# Mutating an antibody Fv against a Bacillales azoreductase

The target is an FMN-dependent NADPH-azoreductase from Bacillales. The site comprises a helix near its N-terminus, the following loop and strand, and strands and a helix toward its C-terminus.

Target sequence: MTSVAIIAGGNKIQSRLTGVVDYAEQYLNGVGIDTEVIHVHQLDAEALITADFSNDSINETHKKIENADGIIIVSPVFKAAYSGIVKTYLDLLPRGAFTGKTVLPLALGGTFAHVLAIQYSLDPVIKELGADTIHKGRFILDKHITANEDGTYGYDQEAKDGLNKTLKKFVSDKAQVTE

Starting antibody Fv: VH: QVQLVQSGAEVKKPGSSVKVSCKASGGIIRILQISWVRQAPGQGLEWMGWILLNVDLLNYAQKFQGRVIITADESSNTAYMELNSLKSEDTAVYYCAKTEIKSSSLSSSKYHNALDIWGQGTMVTVSS VL: DIVLTQTPLSLPVSLGDQASISCRSSQSVSNEDAKTKLHWYLQKPGQSPKLLIYKVSNRFSGVPDRFSGSGSGTDFTLKISRVEAEDLGVYFCSQEILMGIVTFGAGTKLELK

Predicted structure:
Amino acid sequence: MTSVAIIAGGNKIQSRLTGVVDYAEQYLNGVGIDTEVIHVHQLDAEALITADFSNDSINETHKKIENADGIIIVSPVFKAAYSGIVKTYLDLLPRGAFTGKTVLPLALGGTFAHVLAIQYSLDPVIKELGADTIHKGRFILDKHITANEDGTYGYDQEAKDGLNKTLKKFVSDKAQVTE
Amino acid sequence: QVQLVQSGAEVKKPGSSVKVSCKASGGIIRILQISWVRQAPGQGLEWMGWILLNVDLLNYAQKFQGRVIITADESSNTAYMELNSLKSEDTAVYYCAKTEIKSSSLSSSKYHNALDIWGQGTMVTVSS
Amino acid sequence: DIVLTQTPLSLPVSLGDQASISCRSSQSVSNEDAKTKLHWYLQKPGQSPKLLIYKVSNRFSGVPDRFSGSGSGTDFTLKISRVEAEDLGVYFCSQEILMGIVTFGAGTKLELK
Repeated sequence: MTSVAIIAGGNKIQSRLTGVVDYAEQYLNGVGIDTEVIHVHQLDAEALITADFSNDSINETHKKIENADGIIIVSPVFKAAYSGIVKTYLDLLPRGAFTGKTVLPLALGGTFAHVLAIQYSLDPVIKELGADTIHKGRFILDKHITANEDGTYGYDQEAKDGLNKTLKKFVSDKAQVTE
Repeated sequence: QVQLVQSGAEVKKPGSSVKVSCKASGGIIRILQISWVRQAPGQGLEWMGWILLNVDLLNYAQKFQGRVIITADESSNTAYMELNSLKSEDTAVYYCAKTEIKSSSLSSSKYHNALDIWGQGTMVTVSS
Repeated sequence: DIVLTQTPLSLPVSLGDQASISCRSSQSVSNEDAKTKLHWYLQKPGQSPKLLIYKVSNRFSGVPDRFSGSGSGTDFTLKISRVEAEDLGVYFCSQEILMGIVTFGAGTKLELK
């Protein structure tokens, strides 16, 4: 695995969901993997909501997915499911967009009661897009992430341990060199 | 502008240990990737390892595995490299150097993964 | 394990000459040259190394445009179009490989004839 595209389903940059995106990027870049982020909320909102398959700027983001070996989807949990923001983007992807790719879903939510949200609401869509491997993913409680005033994020030890365990599995044992 | 200031030169006996410090200013060490690189007299550069506190990542060159300990302390804004069981061939200048980490929420410098700022170096001499 | 081989190890020049320094990697580490993590550093006498070129061809901030990097696959080149006195020193290439492991070339000393 040499490159990863991150589909970020937050509604603004200044959010704890961006803290999850930043964590994944920093981890992956640290182990020598290039990353590109697609912040869905920054794309053409009319095109997303009207399902405009011909929008040039959205279609340009598809190259980030084509060029990636792995995909991370980061979504808040809304109404016991992944975000509609993410769905408007996934609907515009071409058939088989995730063919040959390893996909990792990450969810951020306020309650552990929604831990199955990814498995039942997002995984079928990822499979429909042709993903070769769908990782179990990880549900992160938003209380474990702190947004600092300087624009950085803090992570408690539970969040770090969980994310590192998940990201290590995602980058695969083929990428590991004996330490 | 980030600056890295290292501790002073040290003279050590074989079998002992050395701990070199690298204090950051103009930046937060938690969000920097700090690498340690050494240079024996008249020789090239040799990577020893790096630390990234923000995501609890640590990596050591295989040659130094088991002898090197790299740590960082956010409260003092300082990284450390400790090399144990010193030998005469460990006589070198030891550098710390940094790479920026990518972040969606920080102001945009163009991201790169190279060692862009280096400390002044710390001479460690191992002699009997 | 990737080995970076620099040639020449010593490059005598006159001021104003064009200089060319080669770095060869024992393995290609990327299918796309823009993703190649090959960097160039200059170490002037008595100083720490300084970054010149990152990711094959990108000049670092404050580096004069007489420096350029190029290459693909396993072969990479640093060029200086007109050597100035402040360019004298030892040039190192480096590459980041799998798991964030870093390696350096042995260095090329640019010195006056």

The structures and binding outcomes here are all predictions, with no experimental affinity data behind them. Numbering is sequential along each chain, not by an antibody scheme. Antibody residues are labelled heavy or light, and unlabelled residues belong to the target. Each variant is built on the best design so far and compared with it.

1. Heavy Ser103 to Met, in CDR-H3, improves predicted binding. The serine hydrogen-bonds to Asp22, whereas methionine lies against both Asp22 and Gln26, so covering more of the helix seems to outweigh one polar bond. Heavy Arg30 also gains a salt bridge to Asp150 and heavy Gln33 a bond to the Gly30 backbone, though heavy Lys102 loses its bridge to Glu25. The mutation is carried forward.

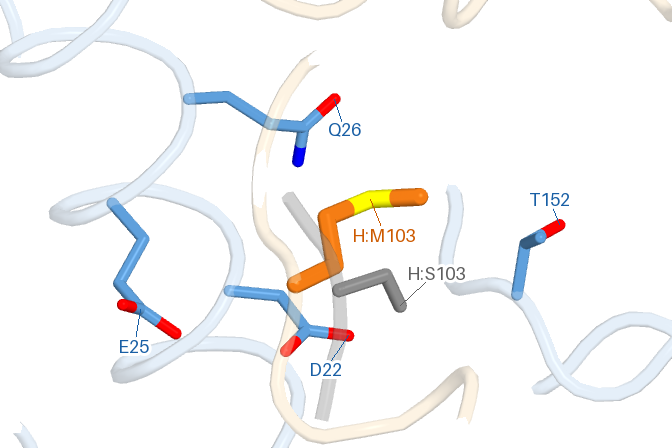
Heavy Ser103 to Met near Asp22 and Gln26, with the old side chain gray, the new one orange and target residues blue. Only one of the repeated predictions is pictured each time, with dashes for its possible hydrogen bonds; the text goes by what most predictions agree on, which may be fewer bonds.

2. With heavy Gln33 to Asn, heavy Asn54 to Glu and heavy Ile101 to Arg, predicted binding is much weaker. The shorter heavy Asn33 no longer bonds to Gly30. Heavy Glu54 gives up hydrogen bonds to Gln26 and the Tyr153 backbone while gaining one to Lys160, and heavy Arg101 loses contact with Asn29. Any of these could contribute.

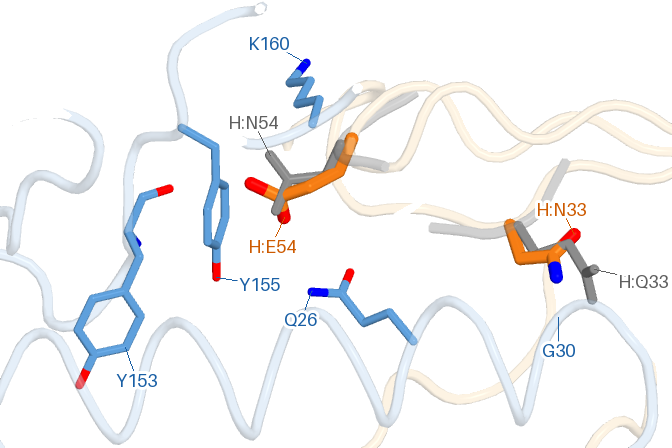
Heavy Asn54 to Glu and heavy Gln33 to Asn, with Gln26, Gly30, Tyr153 and Lys160.

3. Heavy Met103 to Arg, light Lys37 to Ile and light Glu96 to Ser together reduce predicted binding. Arginine keeps the contact with Asp22 but not Gln26, and forms no salt bridge. Light Ile37 cannot replace the lysine's bridge to Asp34 or its bond to the Gly32 backbone. Light Glu96 only grazes the target, so its loss probably matters less.

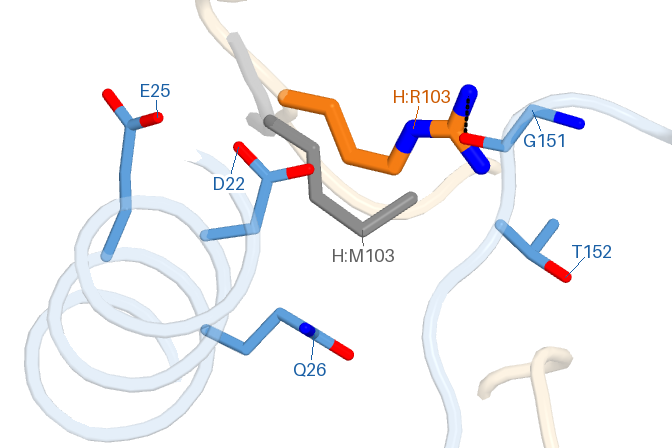
Heavy Met103 to Arg beside Asp22, Glu25 and Gln26.

4. Heavy Val55 to Ile, light Leu98 to Phe and light Met99 to Gly make predicted binding stronger. Heavy Ile55 retains its backbone bonds to Tyr23 and Asn164 and extends its packing to Tyr27. Light Phe98 settles against Ile33 and Val171, where leucine has no firm contact, and light Gly99 preserves a backbone bond to Val31. Better hydrophobic coverage is a plausible cause, though no one mutation can be credited. All three are carried forward.

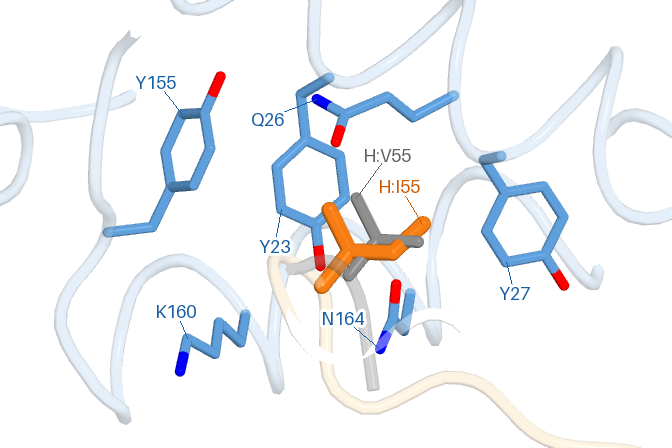
Heavy Val55 to Ile among Tyr23, Gln26, Tyr27 and Asn164.

5. Heavy Leu57 to Met is predicted to impair binding. Methionine still meets Tyr27 and also reaches Val31, but heavy Trp50 loses Val31 and heavy Gln33 loses its bond to Gly30. The longer side chain may gain its contact by displacing its neighbours.

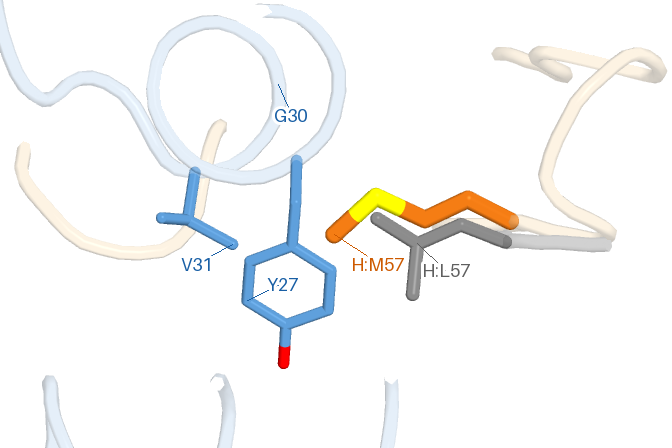
Heavy Leu57 to Met next to Tyr27, Gly30 and Val31.

6. Predicted binding falls sharply with heavy Ser105 to Pro, light Ser28 to Leu and light Gly100 to Pro. Heavy Pro105 loses the serine's bonds to Asp22 and packing on Tyr153, and light Pro100 loses the backbone bond to Val31. Proline restricts the backbone and lacks an amide hydrogen, which could explain both. Light position 28 stays clear of the target.

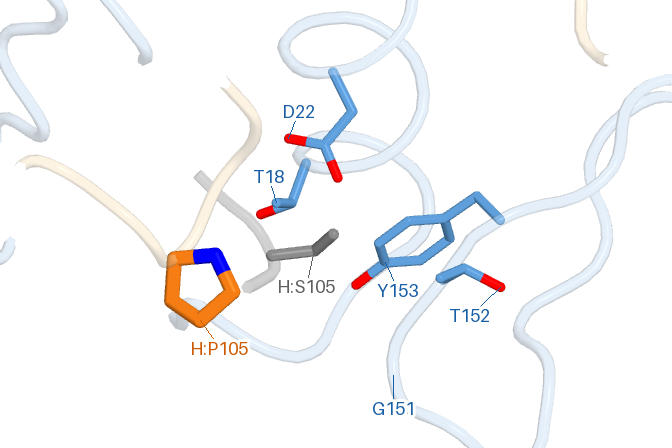
Heavy Ser105 to Pro, with Asp22, Thr152 and Tyr153.

7. The variant with heavy Leu52 to Met, heavy Ile55 to Asn and light Gly100 to Phe is far inferior by the score. Heavy Met52 adds contact with Gly30, but the polar heavy Asn55 no longer packs against Gln26 or Tyr27. Light Phe100 touches Val31 without bonding to its backbone, perhaps because this close approach needs glycine.

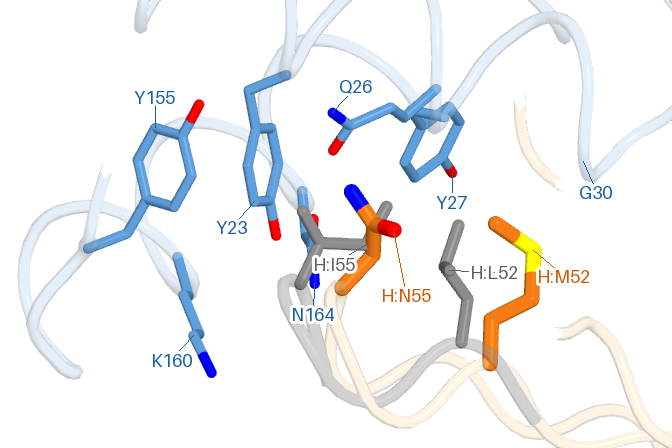
Heavy Ile55 to Asn and heavy Leu52 to Met, with Tyr23, Gln26, Tyr27 and Gly30.

8. Heavy Arg30 to Asp, light Lys37 to Gln and light Ile97 to Met greatly reduce predicted binding. The complex cannot be placed reliably, so the new contacts are unknown. The mutations remove the positive partners of Asp150 and, at light position 37, Asp34, and the new aspartate might repel Asp150. Light Ile97 has only marginal contact to lose.

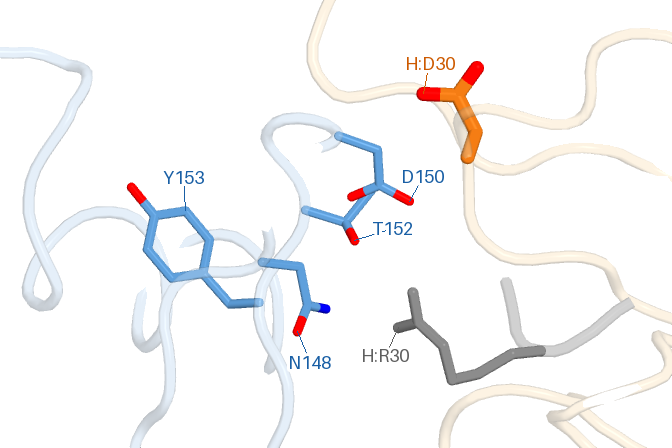
Heavy Arg30 to Asp near Asp150 and Thr152, with the variant laid onto the earlier design's pose.

9. Combining heavy Arg30 to Tyr, heavy Met103 to Ser and light Lys35 to Asn leaves predicted binding much weaker. Heavy Tyr30 keeps the hydrogen bond to Thr152 but has no charge to pair with Asp150. Heavy Ser103 undoes the gain from variant 1, trading packing for a bond to Asp22. Light Asn35 touches Asp34, apparently too little to compensate.

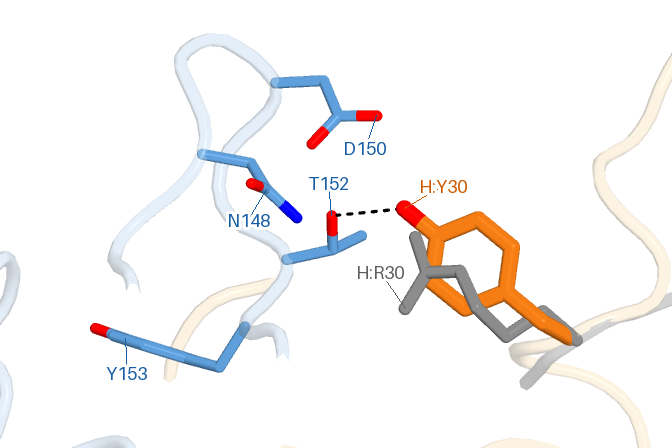
Heavy Arg30 to Tyr beside Asp150 and Thr152.

10. Heavy Asn54 to Tyr, heavy Tyr111 to Leu and light Gly100 to Phe are predicted to impair binding severely. Heavy Tyr54 packs more widely but drops the hydrogen bond to Gln26, and heavy Leu111 does not reach Asn29 as the tyrosine does. Light Phe100 again lacks the bond to Val31, and light Phe98 leaves Ile33, suggesting a disturbed CDR-L3.

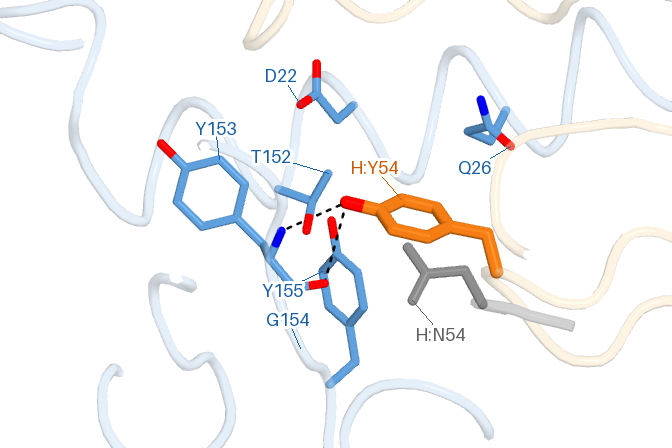
Heavy Asn54 to Tyr among Gln26, Thr152, Tyr153 and Tyr155.

11. Under heavy Lys102 to Gly, heavy Leu106 to Phe and light Asp33 to Ala, predicted binding is essentially unchanged. Heavy Gly102 keeps the backbone bond to Asn29 while losing the lysine's links to Thr35 and Glu36, so these may be dispensable. Heavy Phe106 rests on Thr152 as leucine does, and light position 33 has no lasting contact. The mutations are not kept.

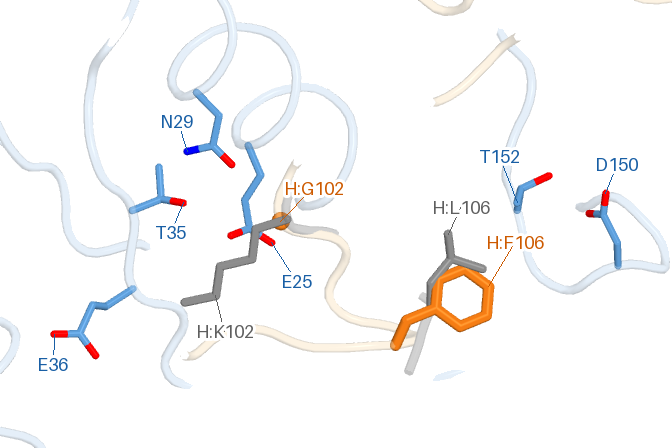
Heavy Lys102 to Gly and heavy Leu106 to Phe, with Asn29, Thr35, Glu36 and Thr152.

12. Predicted binding is reduced by heavy Leu57 to Ile, heavy Ser105 to Asp and light Gly99 to Pro. Heavy Ile57 still meets Tyr27, but heavy Asp105 loses Asp22 and Tyr153, possibly repelled by the former's like charge. Light Pro99 forfeits the backbone bond to Val31.

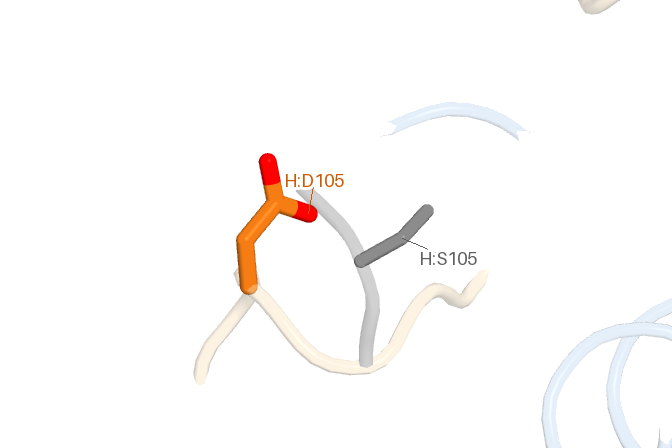
Heavy Ser105 to Asp, with the old binder laid onto the new pose and no target residue close enough to draw.

13. Light Glu32 to Tyr leaves predicted binding about the same. Neither side chain makes a persistent contact with the target, which probably explains why this CDR-L1 position tolerates such different chemistry. The mutation is not kept.

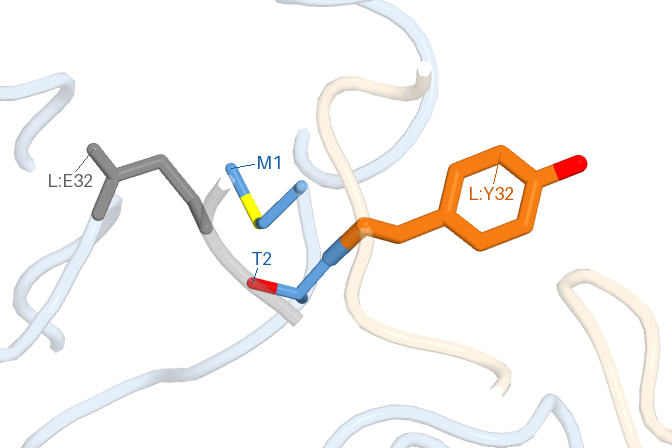
Light Glu32 to Tyr near Met1 and Thr2, with the old binder laid onto the new pose.

14. Heavy Leu53 to Thr, heavy Leu57 to Phe and heavy Leu106 to Phe give much weaker predicted binding. Heavy Thr53 loses a faint contact with Lys160, and heavy Phe106 now misses Thr152, although it is tolerated in variant 11. Heavy Phe57 reaches Val31 while heavy Trp50 and heavy Gln33 lose the same contacts as in variant 5, again suggesting crowding.

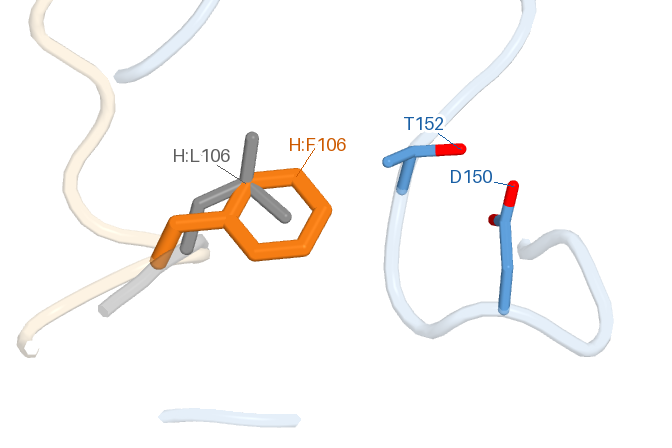
Heavy Leu106 to Phe near Asp150 and Thr152.

15. With heavy Ile55 to Tyr, light Asp33 to Tyr and light Gly99 to Lys, the variant is markedly inferior by the score. Both heavy Tyr55 and light Lys99 keep their backbone bonds, and light Tyr33 stays off the target. Heavy Tyr55 swaps Tyr27 for Tyr155, while heavy Arg30 loses Asp150, heavy Gln33 loses its bond to Gly30 and heavy Trp50 loses Val31. The bulkier residues may shift the whole fit.

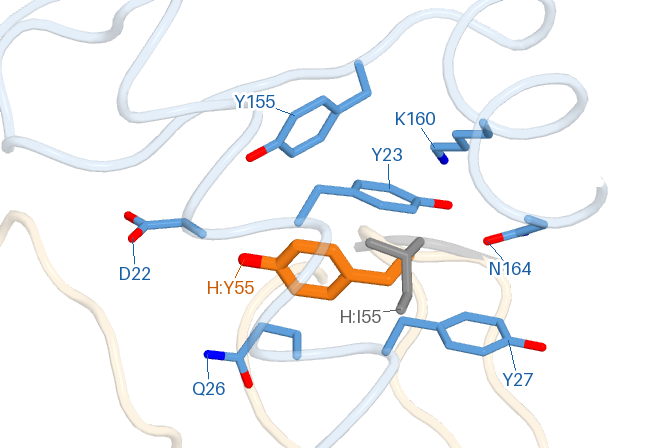
Heavy Ile55 to Tyr among Tyr23, Gln26, Tyr27 and Tyr155.

16. Heavy Asp56 to Ser, heavy Ile101 to Leu and heavy Ser104 to Asn leave predicted binding roughly level. Heavy Ser56 replaces a salt bridge to Lys160 with a hydrogen bond, heavy Leu101 keeps Asn29 but not Gln26, and heavy Asn104 still bonds to Asp22, Glu25 and His39. Most partners survive, which may explain the tolerance. The mutations are not kept.

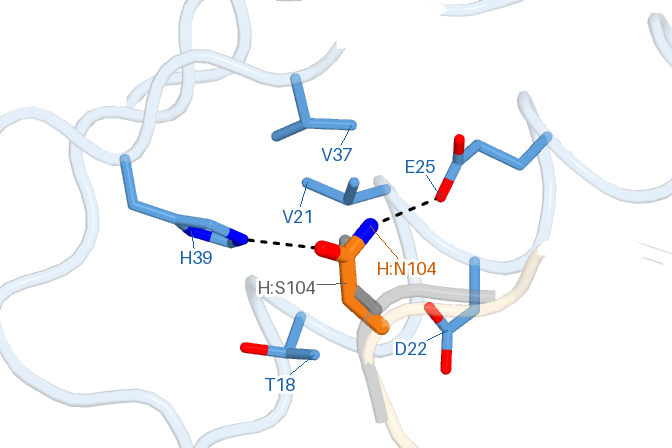
Heavy Ser104 to Asn beside Asp22, Glu25 and His39.

The best design overall is variant 4, carrying heavy Ser103 to Met, heavy Val55 to Ile, light Leu98 to Phe and light Met99 to Gly. Its predicted binding is far stronger than the starting design's, and its interface is modelled with confidence.

Final sequence: VH: QVQLVQSGAEVKKPGSSVKVSCKASGGIIRILQISWVRQAPGQGLEWMGWILLNIDLLNYAQKFQGRVIITADESSNTAYMELNSLKSEDTAVYYCAKTEIKMSSLSSSKYHNALDIWGQGTMVTVSS VL: DIVLTQTPLSLPVSLGDQASISCRSSQSVSNEDAKTKLHWYLQKPGQSPKLLIYKVSNRFSGVPDRFSGSGSGTDFTLKISRVEAEDLGVYFCSQEIFGGIVTFGAGTKLELK

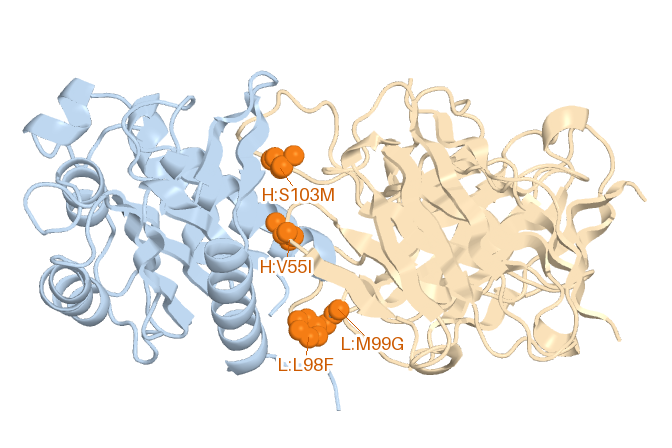
The whole final complex, with the target pale blue, the antibody pale orange and side chains that differ from the start as orange spheres.

The predictions favor moderately sized hydrophobic side chains along the helix: heavy Met103 over Asp22 and Gln26, heavy Ile55 against Tyr23, Gln26 and Tyr27, and heavy Leu57 on Tyr27. They also favor light Phe98 against Ile33 and Val171, with glycines at light positions 99 and 100 bonding to the Val31 backbone. Around this packing, they favor positive charges at heavy Arg30 for Asp150 and light Lys37 for Asp34, and neutral hydrogen bonders at heavy Gln33 for Gly30, heavy Asn54 for Gln26 and Tyr153, and heavy Ser105 for Asp22.

They disfavor longer or bulkier residues at heavy position 57, asparagine or tyrosine at heavy position 55, proline where the backbone makes bonds, replacing light Gly100, and acidic side chains facing Asp22 or Asp150. Only the methionines at heavy positions 103 and 57 are tested alone at the interface, so the other preferences are inferred from combined mutations.